Designing a minibinder for a YbgC/FadM family thioesterase

The exposed edge of a β-sheet poses a particular chemical problem. Its backbone offers hydrogen bonds to almost any extended chain, so a selective partner must also suit the surrounding side chains, which here mix aromatic, aliphatic and charged groups. The target is a bacterial acyl-CoA thioesterase of the YbgC/FadM family, and the binder is an 86-residue protein that meets it mainly through its first strand and second helix. All structures and binding effects described here are predicted by computation, not measured in a laboratory.

Target sequence: MTHKTEVDIYYEDTDCGGVVYYANYLRFFERARTRMLIDLGVDPAFWQKQGVVFAVYRAEVDYKAPAVYGDRLEIETSISDVKPTRLTFNYIIRVGGRVINTGLTKMACVGPEMKPRRIPEEIEEKLGKQDG

Starting binder: GKYGKRLRLEELNFEEEPDEITLVVSIEDVDTGKKYEGEYTISLEDIKKRIKEDGKPVEKYNRLSLVTYLATEILVEAAKKFEKLS

Folding the sequences together gives this model.
């Protein structure tokens, strides 16, 4: 199951030399996974009001080539390693078809006060029934 | 040139109800092996204070959004420090 979205790079995303700050790729990952979840019928804002969120507890990013002002990032997102309380999002970012960045975020399903909890069955079904 | 970098971030002990959040961050230049690694601890009260000082409505942030706010800011700071190591 994969999901695609695009991000346009503006000056505000870059340093004075026009190169995207390393940390901004994590913000791009967040946008991509949020869009994917919404398209799967798992609205993060709705579930947050119910006291259920996926919190990032580990992230890894490999920076292969820079993105610059004016680039359009194509972000491919997928879900793997689905467990009762955890799952992993994977990301591949391309510019003009070339891979420039890859990463993953390991997520824990948590309830109020950041206490771990089981992924709601409704969410599990939507993640499994709308693969790709 | 050389661009291969690897970043890792991990939150410790999120399962407890701590008043503080601890994050471990590392950034590695995969070509040279140069590495930055840092551990950051900050209280939820200090995160709330930062949000209030930024003029944002702190009452609209629950614990999870406060932790997310911190993680984002720490990653920005860690990336800046890593870039200065060159």
């Amino acid at each position: 199951m994969t999901h695609k979205t695009e991000v346009d790079i503006y000056y505000e995303d870059t340093d004075c030399g026009g190169v995207v700050y390393y940390a901004n790729y994590l913000r791009f990952f967040e946008r991509a996974r949020t869009r994917m979840l919404i398209d799967l019928g798992v609205d993060p804002a709705f579930w947050q009001k119910q006291g259920v969120v996926f919190a990032v507890y580990r992230a890894e990013v490999d920076y292969k080539a820079p993105a610059v002002y004016g680039d359009r990032l194509e972000i491919e997102t997928s879900i793997s390693d689905v467990k009762p309380t955890r799952l992993t999002f994977n990301y591949i970012i391309r510019v003009g078809g070339r891979v420039i960045n890859t990463g993953l975020t390991k997520m824990a399903c948590v309830g109020p006060e950041m206490k771990p909890r089981r992924i709601p069955e409704e969410i599990e079904e939507k993640l499994g029934k709308q693969d790709g | 040139g050389k661009y291969g970098k690897r970043l890792r971030l991990e939150e410790l002990n999120f399962e407890e109800e701590p008043d503080e959040i601890t994050l471990v961050v590392s950034i590695e230049d995969v070509d040279t092996g140069k590495k930055y690694e840092g551990e950051y601890t900050i209280s939820l009260e200090d995160i709330k204070k930062r949000i209030k000082e930024d003029g944002k409505p702190v009452e609209k942030y629950n614990r999870l959004s406060l932790v997310t706010y911190l993680a984002t800011e720490i990653l920005v700071e860690a990336a800046k420090k890593f870039e200065k190591l060159s």

The binder's first strand pairs with the target edge running from Y57 to Y63, while its second helix contacts target Y22, L26 and M114. Replacements are always made in the binder, and target residues are marked as such. Each design is compared with the baseline, meaning the best design so far.

1. V67L lengthens a side chain of the second helix that rests against target M114. Predicted binding holds steady versus the baseline. Leucine meets the same methionine, suggesting that its extra carbon finds little new surface to bury. Valine stays.

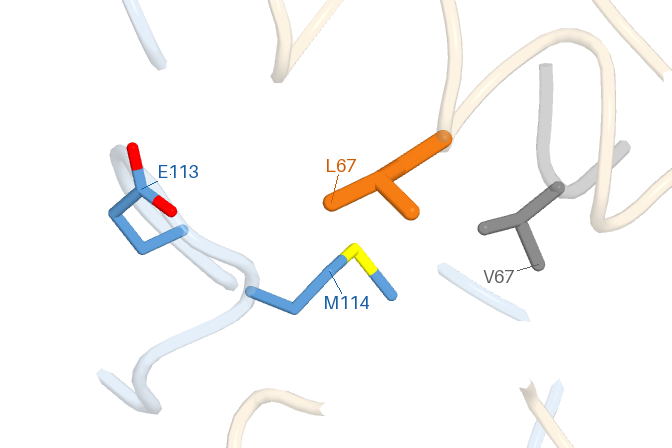
V67L beside target E113 and M114, with the old side chain gray, the new one orange and target residues blue. In every panel, a dashed line is a polar contact in that particular model; a bond that most other predictions lack is treated as absent in the text.

2. R6T replaces a first-strand arginine that forms a salt bridge with target D62. The variant is predicted to bind the target worse, and it cannot be placed reliably on the site. Threonine generally suits a strand, but it may be a poor substitute for a long, positive side chain beside an aspartate. Arginine stays.

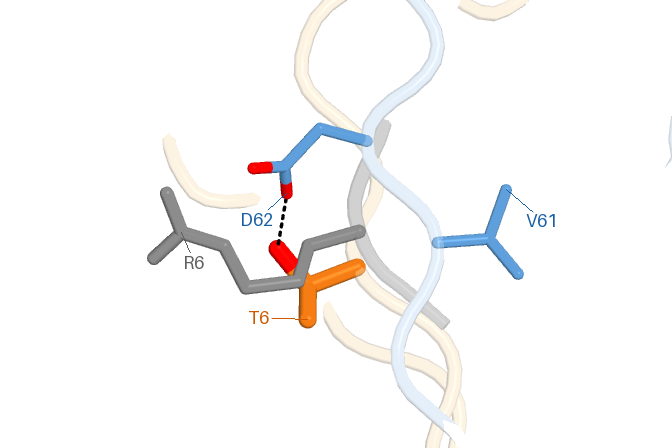
R6T with target V61 and D62.

3. Y3M+L7W changes a loop tyrosine nestled among target Y22, Y63, K64, A65 and P66, and a strand leucine that touches target V61 and pairs with its backbone. The prediction flags this design as probably far looser than the baseline. No dependable bound structure emerges. Losing the broad tyrosine ring or crowding the strand with tryptophan could each be responsible, and neither replacement is kept.

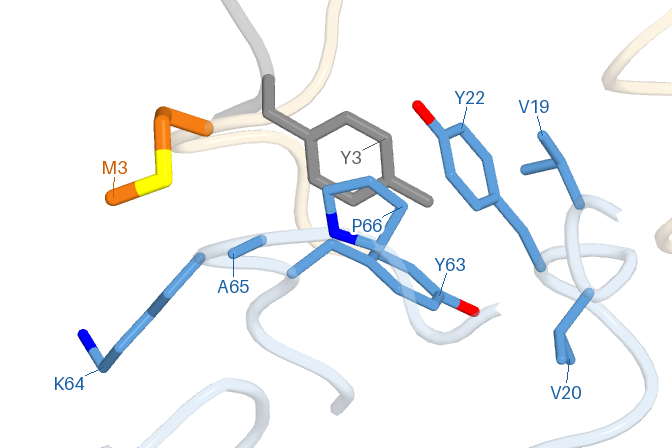
Y3M among target Y22, Y63, K64, A65 and P66.

4. K5I alters a strand residue whose backbone hydrogen-bonds to that of target Y63. The resulting binder is predicted to be about as tight as the baseline. Isoleucine makes no persistent target contact, and binder Y3 loses touch with target Y22. These losses do not explain the unchanged result. The baseline keeps lysine.

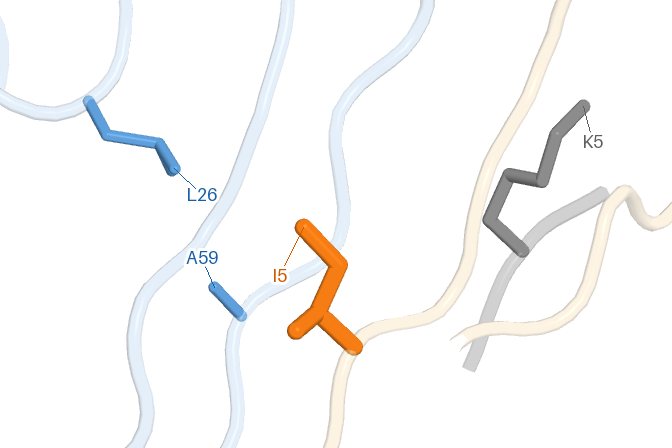
K5I with target L26 and A59, the old binder superimposed on the new pose.

5. K5V+L64M replaces that same lysine, paired with target Y63, and a helix leucine lying against target M114. Predicted binding deteriorates versus the baseline. Methionine spreads across target G51 to V53 and V110 to P112, but valine only grazes the target strand, and binder K80 approaches the like-charged target R27. Weaker strand pairing may outweigh the broader methionine contact. The pair is set aside.

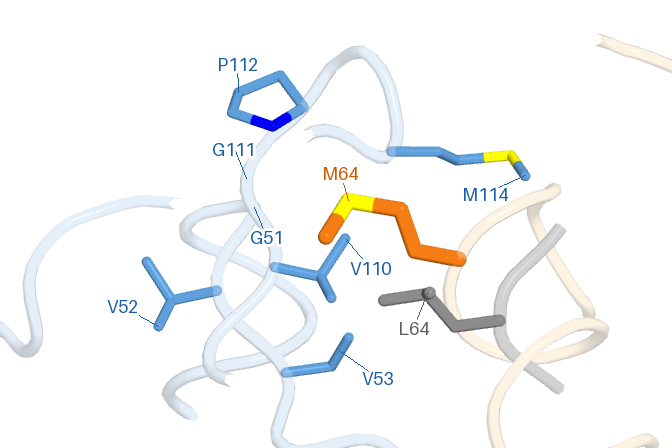
L64M with target G51 to V53, V110 to P112 and M114.

6. R8G+T72V removes a strand arginine that forms a salt bridge with target E60 while lying near the positive target R58, and changes a helix threonine that just brushes target R27. The variant is predicted to bind far worse, and its position on the target is uncertain. Glycine forfeits the salt bridge and probably loosens the strand, although a cost from T72V cannot be excluded. Both are dropped.

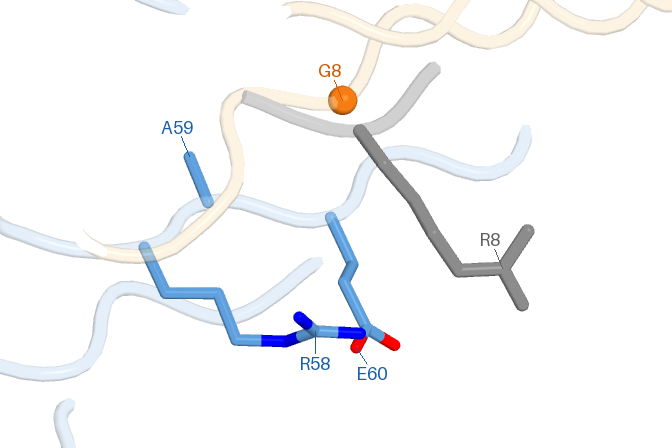
R8G with target R58, A59 and E60, the variant superimposed on the earlier design's pose.

7. A79V+E83M changes residues one helical turn apart, both touching target Y22. The prediction marks this design as probably tighter than the baseline. Both new side chains meet target Y22, and valine also reaches target A23. Elsewhere, binder K60 and N62 gain hydrogen bonds to target Q48 and binder L64 meets target V52, while binder R6 loses its salt bridge but still touches target D62. A more nonpolar cover for the tyrosine ring plausibly helps, though neither replacement can be credited alone. Both enter the baseline.

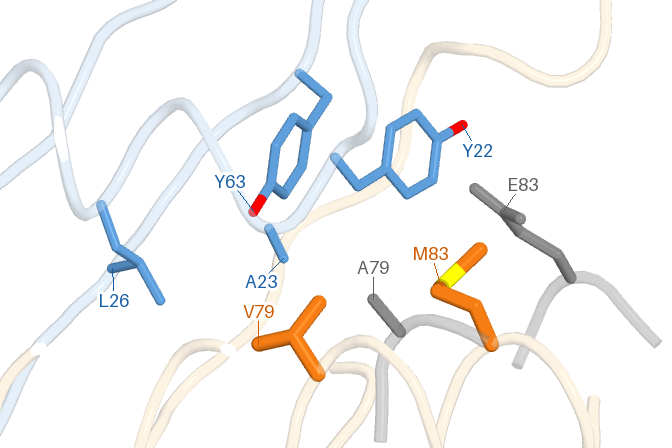
A79V+E83M with target Y22, A23, L26 and Y63.

8. K5Q+R6M removes adjacent positive charges: the lysine now touches target Y22 and pairs with target Y63, and the arginine lies against target D62. The resulting binder is expected to be far looser than the baseline. Both new residues merely skim the target edge, and the backbone bond between binder E11 and target Y57 disappears. Such a distant loss suggests that pairing is disturbed along the strand. Neither replacement is retained.

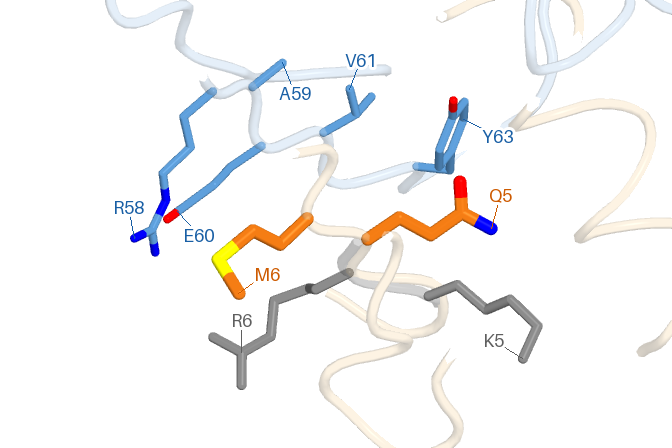
K5Q+R6M with target R58 to V61 and Y63, the old binder superimposed on the new pose.

9. E11V replaces the strand glutamate whose backbone pairs with target Y57. Predicted binding improves greatly over the baseline. Valine preserves the backbone bond and adds side-chain contact with that tyrosine. Binder L9 also reaches target L26 and binder T68 reaches target A55, while hydrogen bonds near the binder's amino terminus rearrange. Valine probably succeeds because its β-branched shape favors a strand and its nonpolar surface suits an aromatic neighbor. E11V joins the baseline.

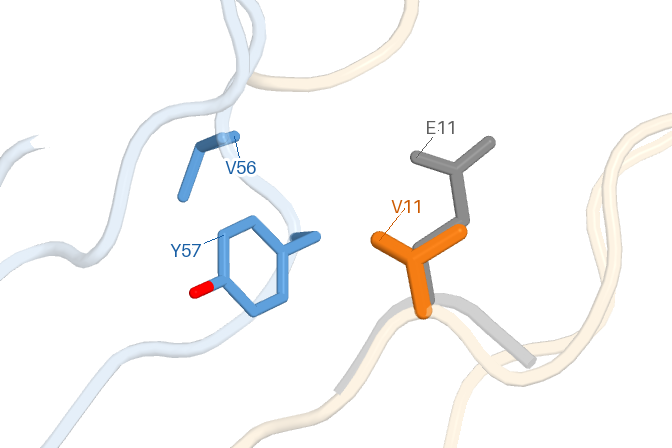
E11V beside target V56 and Y57.

10. R6S+V11A shortens the side chains lying against target D62 and Y57, respectively. The variant is predicted to bind far worse. Serine hydrogen-bonds to target D62 and alanine keeps both kinds of contact with target Y57, but binder L9 parts from target L26. These modest changes hardly account for so large a decline. Less buried surface and alanine's weaker strand preference may contribute. The baseline stands.

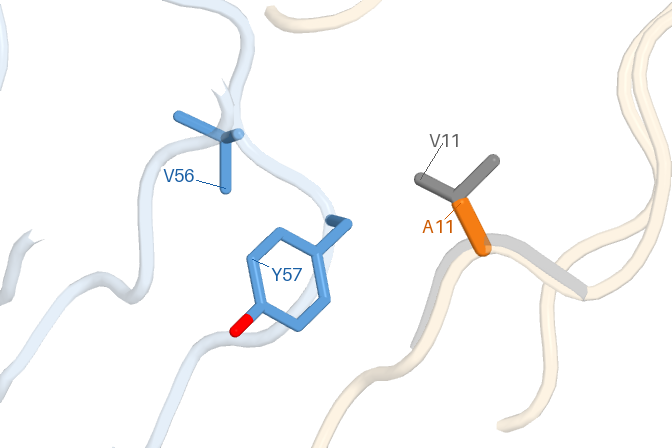
V11A beside target V56 and Y57.

11. V11L+V76K changes the valine beside target Y57 and a helix valine that contacts target A23, L26 and R27. The prediction flags the pair as probably looser than the baseline. Leucine retains the contacts with target Y57. Lysine still touches target A23 and L26 but brings its positive charge near target R27. Repulsion is a plausible cost, as is the loss of β-branching at position 11. Both valines stay.

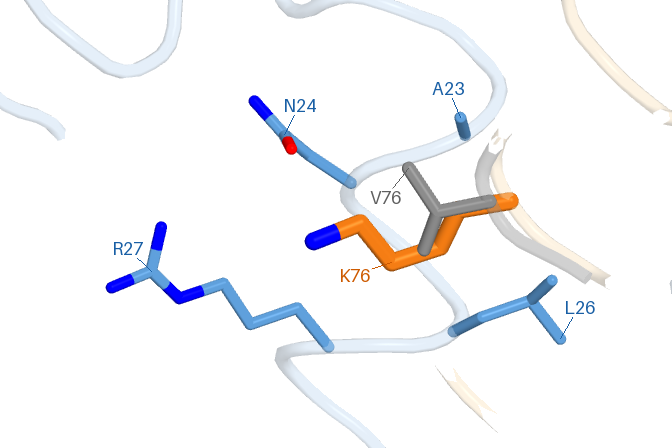
V76K with target A23, N24, L26 and R27.

12. L9F+F14W enlarges two strand residues. The leucine touches target L26 and A59 and pairs with the latter's backbone, while the phenylalanine touches target M114. The resulting binder is predicted to be looser than the baseline. These contacts all survive, and F9 additionally reaches target V61, so the contacts offer no clear explanation. The larger rings may simply fit with more strain. Neither is adopted.

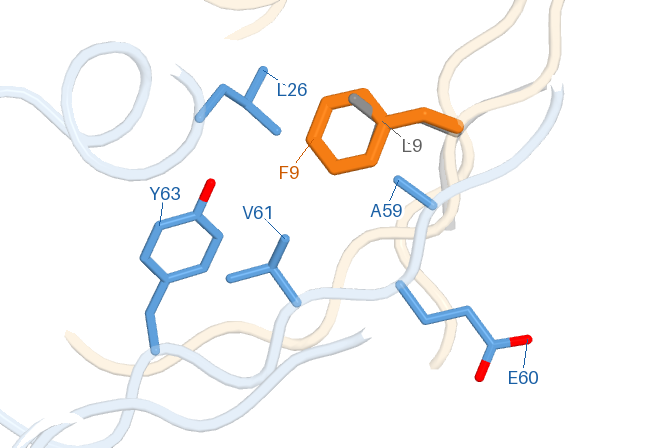
L9F with target L26, A59, E60, V61 and Y63.

13. K5L+N62Y replaces the lysine beside target Y22 and Y63, and a loop asparagine that hydrogen-bonds with target Q48. Predicted binding deteriorates sharply versus the baseline. The binder shifts on the target. Leucine maintains strand pairing and touches both target tyrosines, but binder Y62 leaves target Q48 and only brushes target M114. Losing this polar anchor may cause the shift, although K5L could share the blame. The baseline is unchanged.

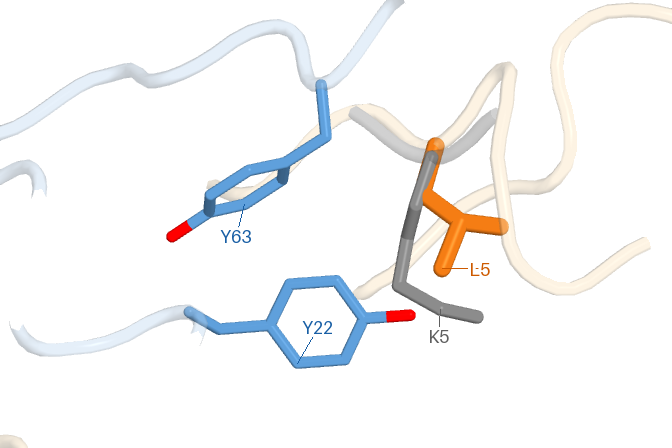
K5L beside target Y22 and Y63.

14. R6N+N62H changes the arginine against target D62 and the asparagine bonded to target Q48. The variant is predicted to bind worse. Binder N6 still touches target D62, and histidine lies against target Q48 and K49 without the former hydrogen bonds. Contact alone may not make up for those bonds, and the loss of arginine, unfavorable in design 2, may also matter. Neither replacement is carried forward.

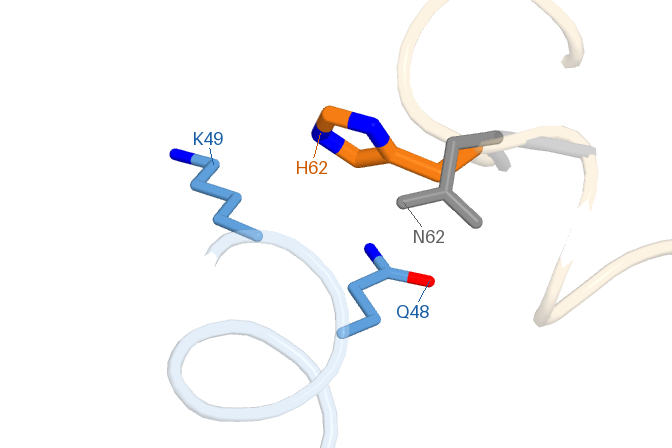
N62H beside target Q48 and K49.

15. T68A+T72D changes two helix threonines. The first rests on target V53 and A55, and the second makes only glancing contact with target L26, E30 and R33. The prediction marks this design as probably tighter than the baseline. Alanine keeps the same nonpolar partners, aspartate forms a salt bridge with target R33, and binder K5 settles against target Y63, though binder L9 loses target L26. The new charge pair and alanine's strong helix preference could both contribute. Both replacements enter the baseline.

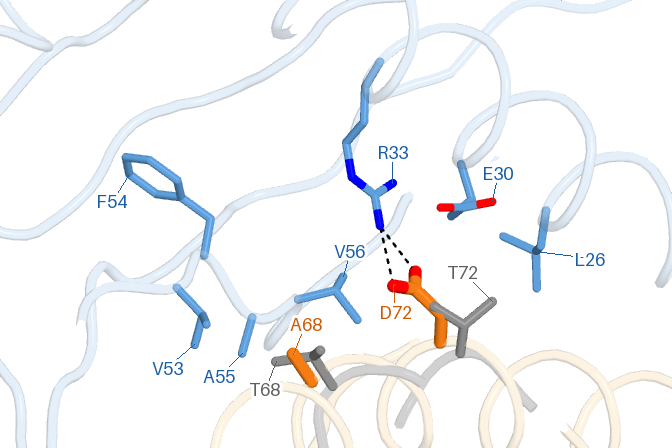
T68A+T72D with target L26, E30, R33 and V53 to V56.

16. K5L+V11M replaces the lysine against target Y22 and Y63 and the valine against target Y57. The resulting binder is expected to be far looser than the baseline. Both positions keep their partners. Elsewhere some contacts appear, but binder Y3 loses its backbone hydrogen bond to target Y22, and binder R6 and L9 no longer nestle against target D62 and A59. Changing both ends of the paired segment may seat it less well, though the separate effects are unknown. Neither is kept.

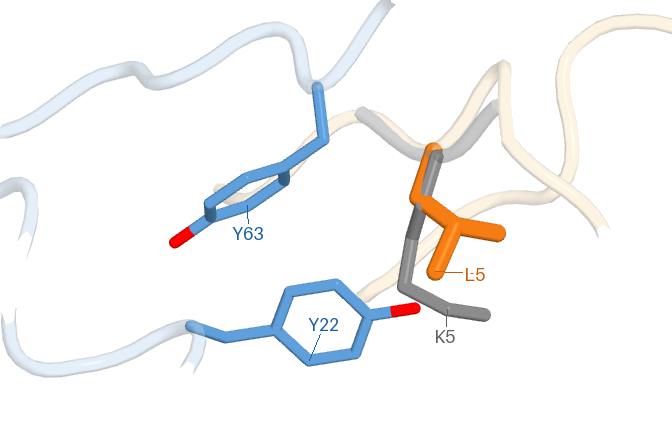
K5L with target Y22 and Y63.

The best design overall is design 15, which carries E11V+T68A+T72D+A79V+E83M. It is predicted to bind far better than the starting binder, and its interface is modelled with confidence.

Final binder: GKYGKRLRLEVLNFEEEPDEITLVVSIEDVDTGKKYEGEYTISLEDIKKRIKEDGKPVEKYNRLSLVAYLADEILVEAVKKFMKLS

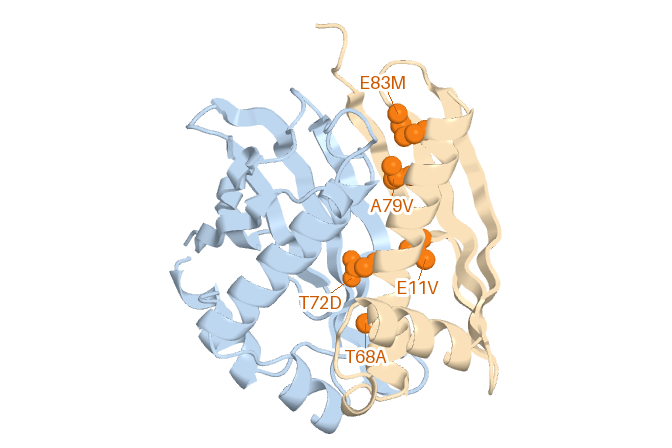
The whole final complex, with the target pale blue, the binder pale orange and side chains that differ from the start shown as orange spheres.

The predictions favor a binder whose strand pairs with target Y63, V61, A59 and Y57 through binder positions 5, 7, 9 and 11. The clearest side-chain preference is for compact, β-branched valine at position 11, since designs with alanine, leucine or methionine there all fare worse, although each carries a second replacement. Along the strand, binder R6, R8 and E10 complement target D62, E60 and R58. Binder Y3 supplies an aromatic ring at one end of the site, and binder N62 hydrogen-bonds to target Q48 at the other.

On the helix, the favored design puts nonpolar side chains at positions 64, 67 and 68 over target V53, A55 and M114, and at 76, 79 and 83 over target Y22, A23 and L26. Acidic residues at binder positions 72 and 73 answer target R33 and R27. The predictions discourage giving up binder R6. Less certainly, because the evidence comes from paired replacements, they also discourage glycine or bulkier rings in the strand, a ring in place of binder N62, and an added positive charge beside target R27. Lysine remains the safest choice at binder position 5, where only the isoleucine design matches it in predicted binding.